The target was a DUF5659 domain-containing protein from the Microgenomates group.

Target sequence: MQNSDGESMKNIMPQEYKTKDLGESAALICKSARLLRLERQFDFFWFVFSDKKFCQKITDDYWYGELLVNAKSYQNALRTLKDRLFAQNQ

Starting minibinder sequence: SEEEKEEAIRLFRLALRLLDRVDTGKIDDARARYAVRRLAQRFYDLFGDGEEIDFPESEDADAKELVKAILDKLKEKFKESGDEELIKAIDQ

In silico complex, binder last:
């Protein structure tokens, strides 16, 4: 049986934030969250961002409060994310 | 731990905010239902899989009823804890 110190390292390193929602992901980009990659789940993709706590603060405002973003920036973020989704499907 | 207590209080406040957004029409039913699912998952992550939120079984239940179920469950957990800070949060 292998037992590593992974739990200790987990407490030190920031965790990643995953979401499948396009609108939420665009808002995260507008607030300078770092998109790391897209992860395929059989019939959809996860948008994976660094710094779970930073992302969670932003997404809490998006879903449950008020989150203000620049309209042009938001439109550009949505286009970028859609282009990445189409590239991954091809 | 203090981090778990902070998260519990935050979940309660987020549920209250969502309820207000539903009541004032700032979020549509489909988006609100998704937001409820997100809160429920954070509740289960915090209190464990052995705790069940008493969601209405009716398919006609709207997002407002779902949010109230989360609020009721959180109030139950706060009272069971005996923690003065958590119980105080119910009154806000």

All structures and outcomes described here were predicted by computation, and none was measured in an experiment.

## Variant 1: Arg21Tyr + Arg42Ala

In the starting design, which served as the reference, binder Arg21 hydrogen-bonded to the backbone of target Trp63 and rested against Tyr64. Binder Arg42 formed a salt bridge with target Asp60. With both replaced, predicted affinity fell sharply. No reliable binding pose emerged, and either substitution could have been responsible.

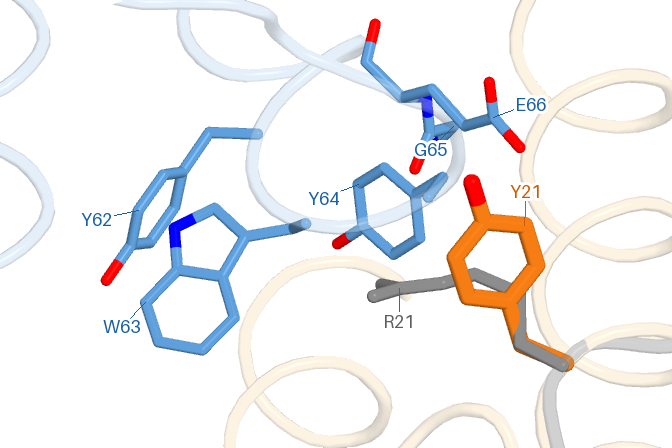
Arg21Tyr overlaid on the reference pose, with the old side chain gray, the new one orange and target residues, including Trp63 and Tyr64, blue. Dashes in these pictures mark polar contacts in a single prediction; only those that persist from model to model count as bonds in the text.

## Variant 2: Arg38Val

Arg38, on the binder's second helix, paired with target Glu24, hydrogen-bonded to Tyr17 and Tyr64, and lay against Trp63. Valine was strongly disfavored by the calculation. The binder's placement became uncertain, probably because a short, uncharged side chain could not replace those polar contacts.

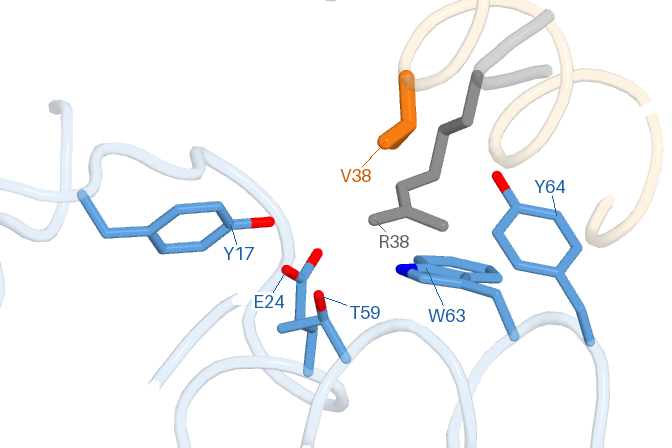
Arg38Val with target Tyr17, Glu24, Trp63 and Tyr64.

## Variant 3: Arg38Tyr

The same arginine, partner to target Glu24, became tyrosine. This variant was expected to be a much weaker binder, and it did not dock convincingly. Bulk and a hydroxyl group apparently could not stand in for a flexible, positively charged side chain.

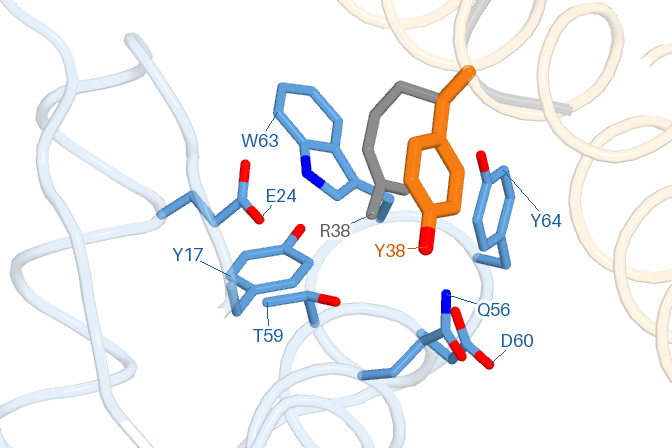
Arg38Tyr overlaid on the reference pose, near target Tyr17, Glu24 and Trp63.

## Variant 4: Arg42Val

Valine replaced Arg42, the second-helix residue paired with target Asp60. The modelled interface deteriorated, leaving the pose in doubt. The salt bridge may have mattered in this setting, or valine, which branches close to the backbone, may have suited the helix poorly.

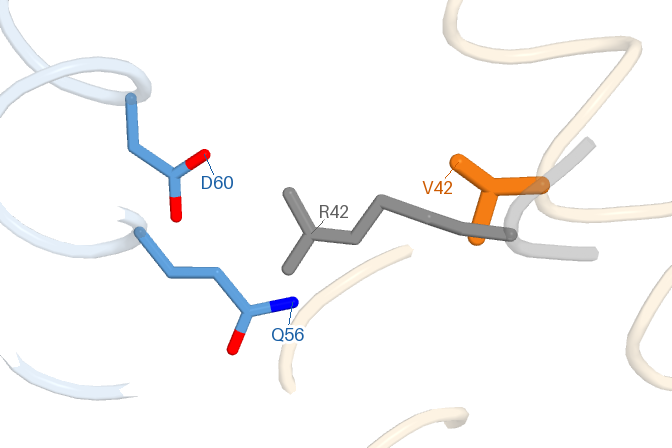
Arg42Val beside target Gln56 and Asp60.

## Variant 5: Ile27Met + Leu39Met

Ile27, in a binder loop, only grazed target Trp63, while second-helix Leu39 sat against target Tyr64. Changing both to methionine was predicted to diminish binding, and no dependable complex formed. Losing leucine's fit against the ring is a plausible cause, though the substitutions were not separated.

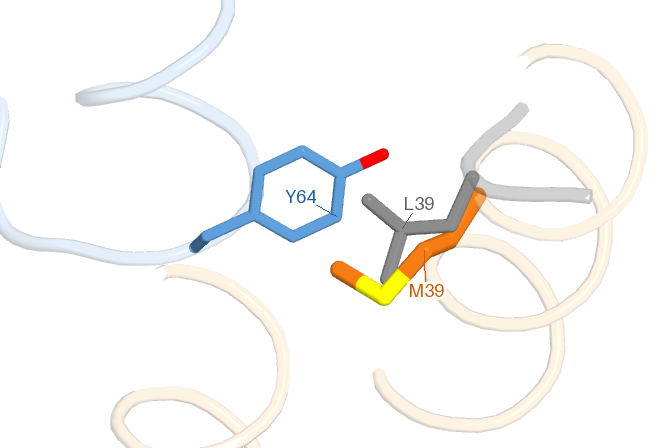
Leu39Met next to target Tyr64.

## Variant 6: Leu18Ile

Leu18, on the binder's first helix, also leaned on target Tyr64. Swapping it for its isomer made predicted affinity fall steeply. The pose was too uncertain to reveal why, but side-chain shape seemed to matter as well as hydrophobicity.

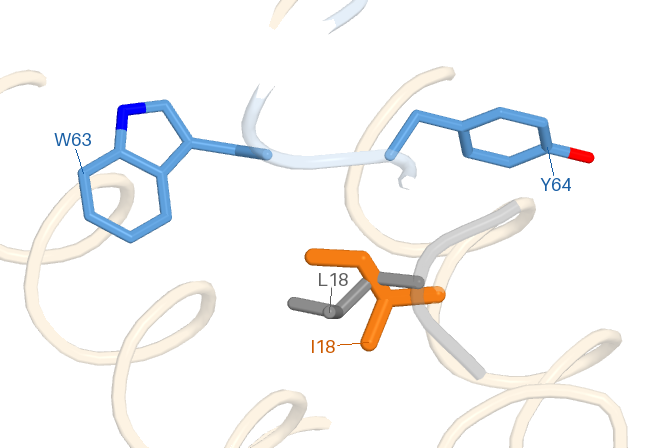
Leu18Ile with target Trp63 and Tyr64.

## Variant 7: Leu14Met + Lys26Arg

First-helix Leu14 touched target Asp60 and Tyr64, and Lys26 in the binder's loop brushed target Glu66. The calculation heavily disfavored this pair of substitutions. Although both preserved the general chemistry, the binder had no clear placement, so contacts could not explain the loss.

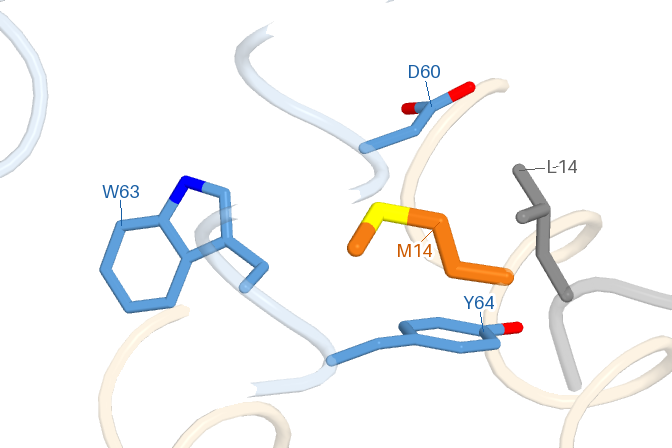
Leu14Met among target Asp60, Trp63 and Tyr64.

## Variant 8: Leu14Asn

Binder Leu14, lying against target Asp60 and Tyr64, was changed alone to asparagine. Predicted affinity rose, and this variant became the reference.

Asn14 kept both contacts and added a hydrogen bond to Asp60, suggesting that an amide suited the acidic neighbor better than a hydrocarbon did. The pose also shifted: binder Glu6 paired with target Lys53, binder Arg10 met target Gln56, and binder Arg31 bonded to the backbone of target Tyr62. Some contacts disappeared, including hydrogen bonds from binder Ala35 and Arg38 to target Tyr64 and Tyr17, respectively.

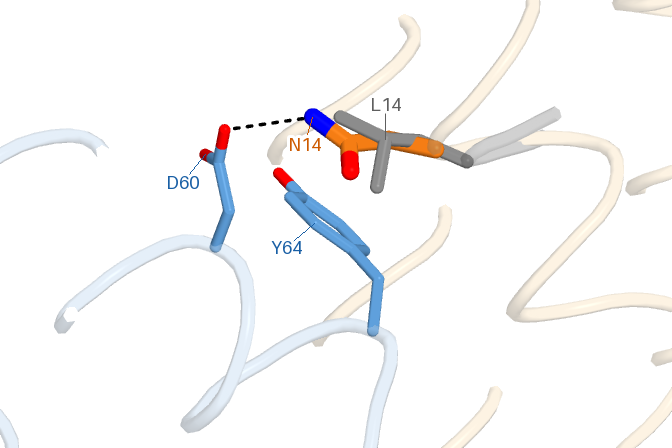
Leu14Asn beside target Asp60 and Tyr64.

## Variant 9: Glu7Asp + Asp23Lys

On the first helix, Glu7 skimmed target Gln56, and Asp23 had no lasting contact with the target. The substitutions left predicted affinity essentially unchanged and were not kept. Neither new residue engaged the target steadily, which probably explains the neutral result, although binder Arg31 lost its bond to the backbone of target Tyr62.

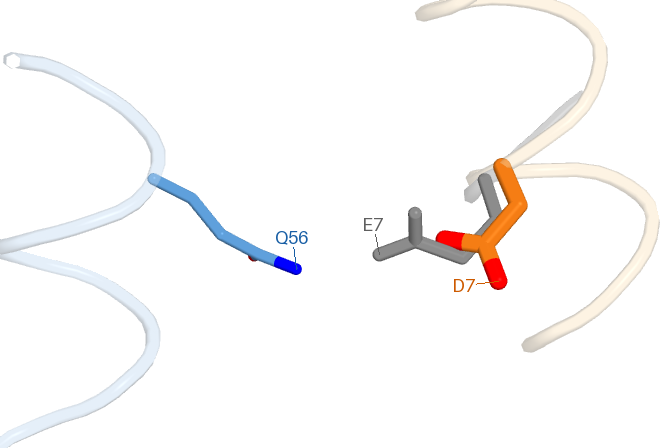
Glu7Asp near target Gln56.

## Variant 10: Ile27Val + Leu39Phe

Binder Ile27 now made no consistent contact, whereas Leu39 still pressed against target Tyr64. With valine and phenylalanine in their places, the modelled interface deteriorated badly. No trustworthy pose remained, perhaps because the larger ring crowded Tyr64, though the loop substitution could have contributed.

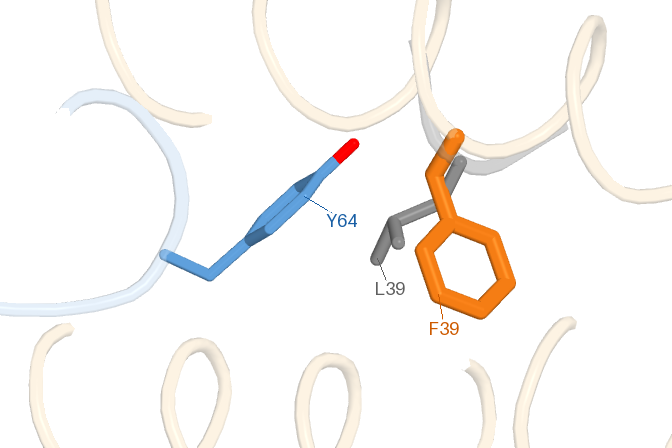
Leu39Phe alongside target Tyr64.

## Variant 11: Leu18Glu

In the reference, binder Leu18 made only light contact with target Tyr64. Glutamate there was predicted to diminish binding greatly, and the docking became unreliable. Together with Leu18Ile, this suggested a need for leucine's nonpolar shape, possibly to support the binder's own fold too.

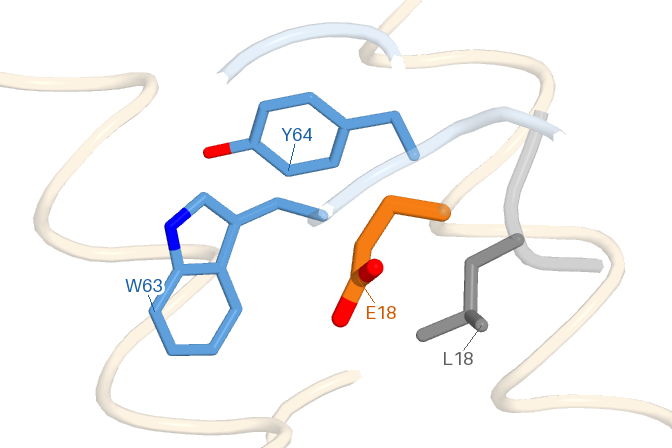
Leu18Glu near target Trp63 and Tyr64.

## Variant 12: Arg10Ser + Leu39Tyr

First-helix Arg10 formed a salt bridge with target Asp60 and touched Gln56, while binder Leu39 adjoined target Tyr64. Predicted affinity plunged when both were replaced. The binder found no settled position, which could reflect the missing charge, the added bulk or both.

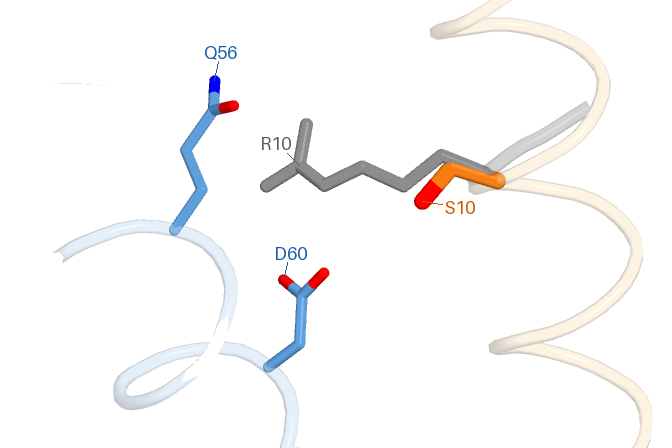
Arg10Ser overlaid on the reference pose, with target Gln56 and Asp60.

## Variant 13: Tyr34Gln + Arg38Lys

Second-helix Tyr34 and Arg38 both rested on target Trp63, and the arginine also paired with target Glu24. The modelled interface improved with these substitutions, and both joined Asn14 in the new reference.

Lys38 preserved the salt bridge and the Trp63 contact, while Gln34 hardly reached that ring. As the pose shifted, binder Arg42 gained a salt bridge to target Asp60 and hydrogen bonds to Tyr17 and Thr59. The smaller side chains may have let the helix settle differently, but neither can be credited alone.

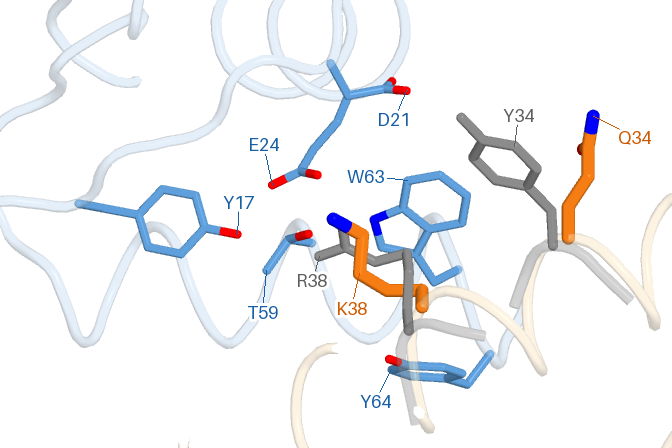
Tyr34Gln + Arg38Lys with target Tyr17, Glu24 and Trp63.

## Variant 14: Arg10Ile + Leu39Glu

Binder Arg10 still engaged target Gln56 and Asp60, and binder Leu39 still met target Tyr64. The doubly substituted design was expected to be a far weaker binder. It lacked a credible pose, plausibly because it removed a salt bridge while putting charge into a nonpolar contact.

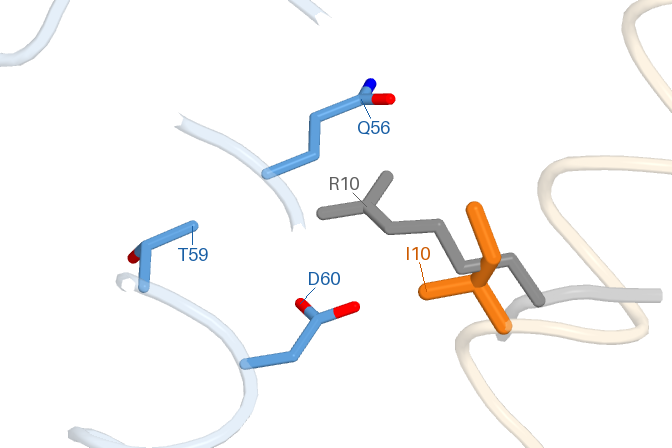
Arg10Ile overlaid on the reference pose, beside target Gln56, Thr59 and Asp60.

## Variant 15: Arg17Lys + Arg21Ser

First-helix Arg17 paired with target Asp61 and touched Tyr64, while binder Arg21 bonded to the backbone of target Gly65. The calculation showed no real preference for this variant, so the reference stood.

Lys17 kept the salt bridge, and Ser21 bonded to the backbone of target Tyr64. Binder Lys26, Arg31 and Lys38 gained contacts as Arg42 lost hydrogen bonds, so the changes may have cancelled out.

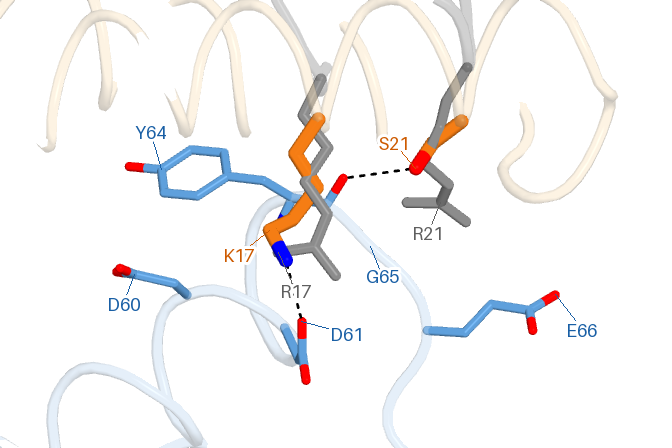
Arg17Lys + Arg21Ser near target Asp61, Tyr64 and Gly65.

## Variant 16: Glu7Asp

Binder Glu7, which by now hydrogen-bonded to target Gln56, was shortened to aspartate. Predicted affinity fell. Asp7 scarcely touched Gln56, suggesting that reach mattered. In variant 9, where this substitution was part of a neutral pair, there had been no such bond to lose.

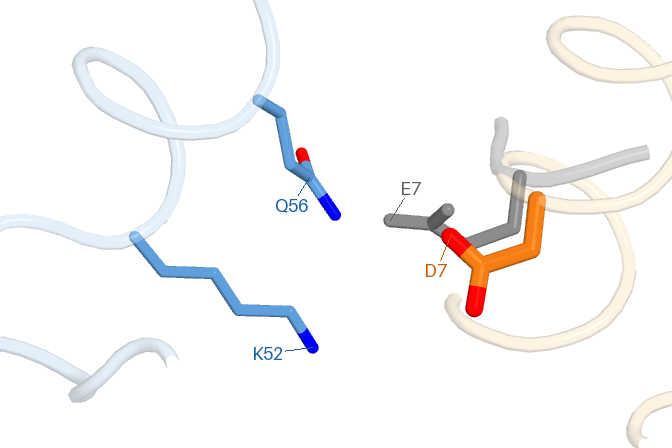
Glu7Asp with target Lys52 and Gln56.

## Variant 17: Lys38Asp

Aspartate reversed the charge of binder Lys38, which paired with target Glu24 and lay on Trp63. The modelled interface deteriorated severely. Asp38 still touched Trp63 and hydrogen-bonded to target Tyr64, but its negative charge sat near Glu24, making repulsion the likely cause. Binder Arg42 also lost its salt bridge to target Asp60.

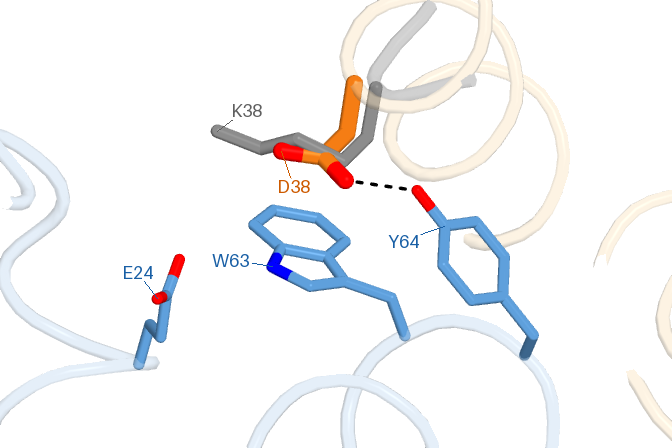
Lys38Asp among target Glu24, Trp63 and Tyr64.

## Variant 18: Arg42Ser + Leu46Ala

Binder Arg42 paired with target Asp60 and hydrogen-bonded to Tyr17, Thr59 and Tyr64. Leu46, farther along the binder's second helix, had no stable target contact. Shrinking both was predicted to boost binding, and the variant became the reference.

Ser42 only grazed target Tyr64, but binder Lys38 gained a hydrogen bond to target Tyr17, and binder Arg31 and Ala35 settled against target Trp63. Less bulk may have let the rest of the helix fit better, though each substitution's share is unknown.

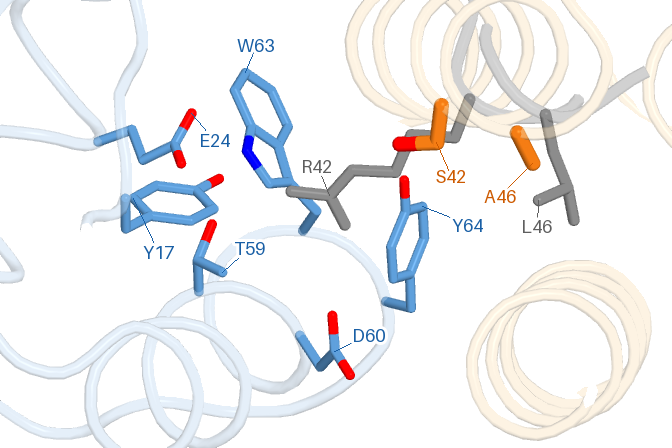
Arg42Ser + Leu46Ala with target Tyr17, Thr59, Asp60 and Tyr64.

## What the predictions favor

Variant 18 was the best design overall. It carried Leu14Asn + Tyr34Gln + Arg38Lys + Arg42Ser + Leu46Ala, had a confidently modelled interface and was expected to be a much stronger binder than the starting design.

Final sequence: SEEEKEEAIRLFRNALRLLDRVDTGKIDDARARQAVRKLAQSFYDAFGDGEEIDFPESEDADAKELVKAILDKLKEKFKESGDEELIKAIDQ

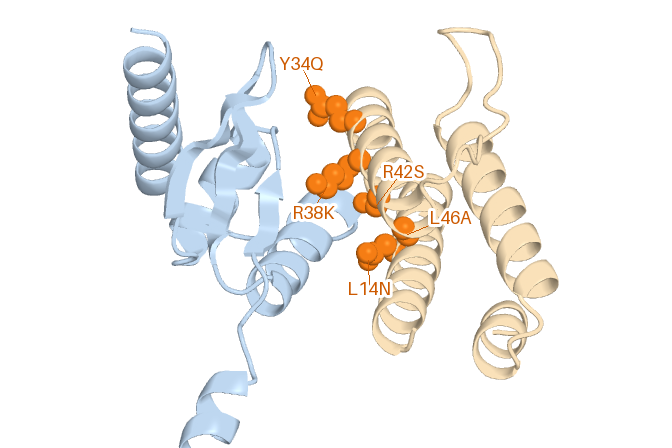
The final complex, with the target pale blue, the binder pale orange and side chains that differ from the start as orange spheres.

The predictions favored a binder that fitted closely around target Trp63 and Tyr64, using Leu18, Ala35 and Leu39 for nonpolar contact and Arg31 alongside. Both leucines seemed worth keeping. Every variant that replaced either fared worse, although Leu39 was never changed alone.

Around those rings, the favored side chains complemented the target's polar groups. Binder position 38 called for a long, positive residue facing target Glu24, and position 14 for asparagine bonding to target Asp60. At position 7, glutamate reached target Gln56 better than aspartate did. Binder Glu6, Arg10 and Arg17 supplied salt bridges to target Lys53, Asp60 and Asp61, respectively, and binder Arg21 bonded to the target backbone. Lysine at 17 with serine at 21 was tolerated.

The calculations argued against neutral or acidic residues at binder position 38, and against charge or altered branching at 18. Position 42 seemed to depend on context: valine was disfavored in the starting design, yet serine together with Ala46 was favored later, even at the cost of a well-connected arginine.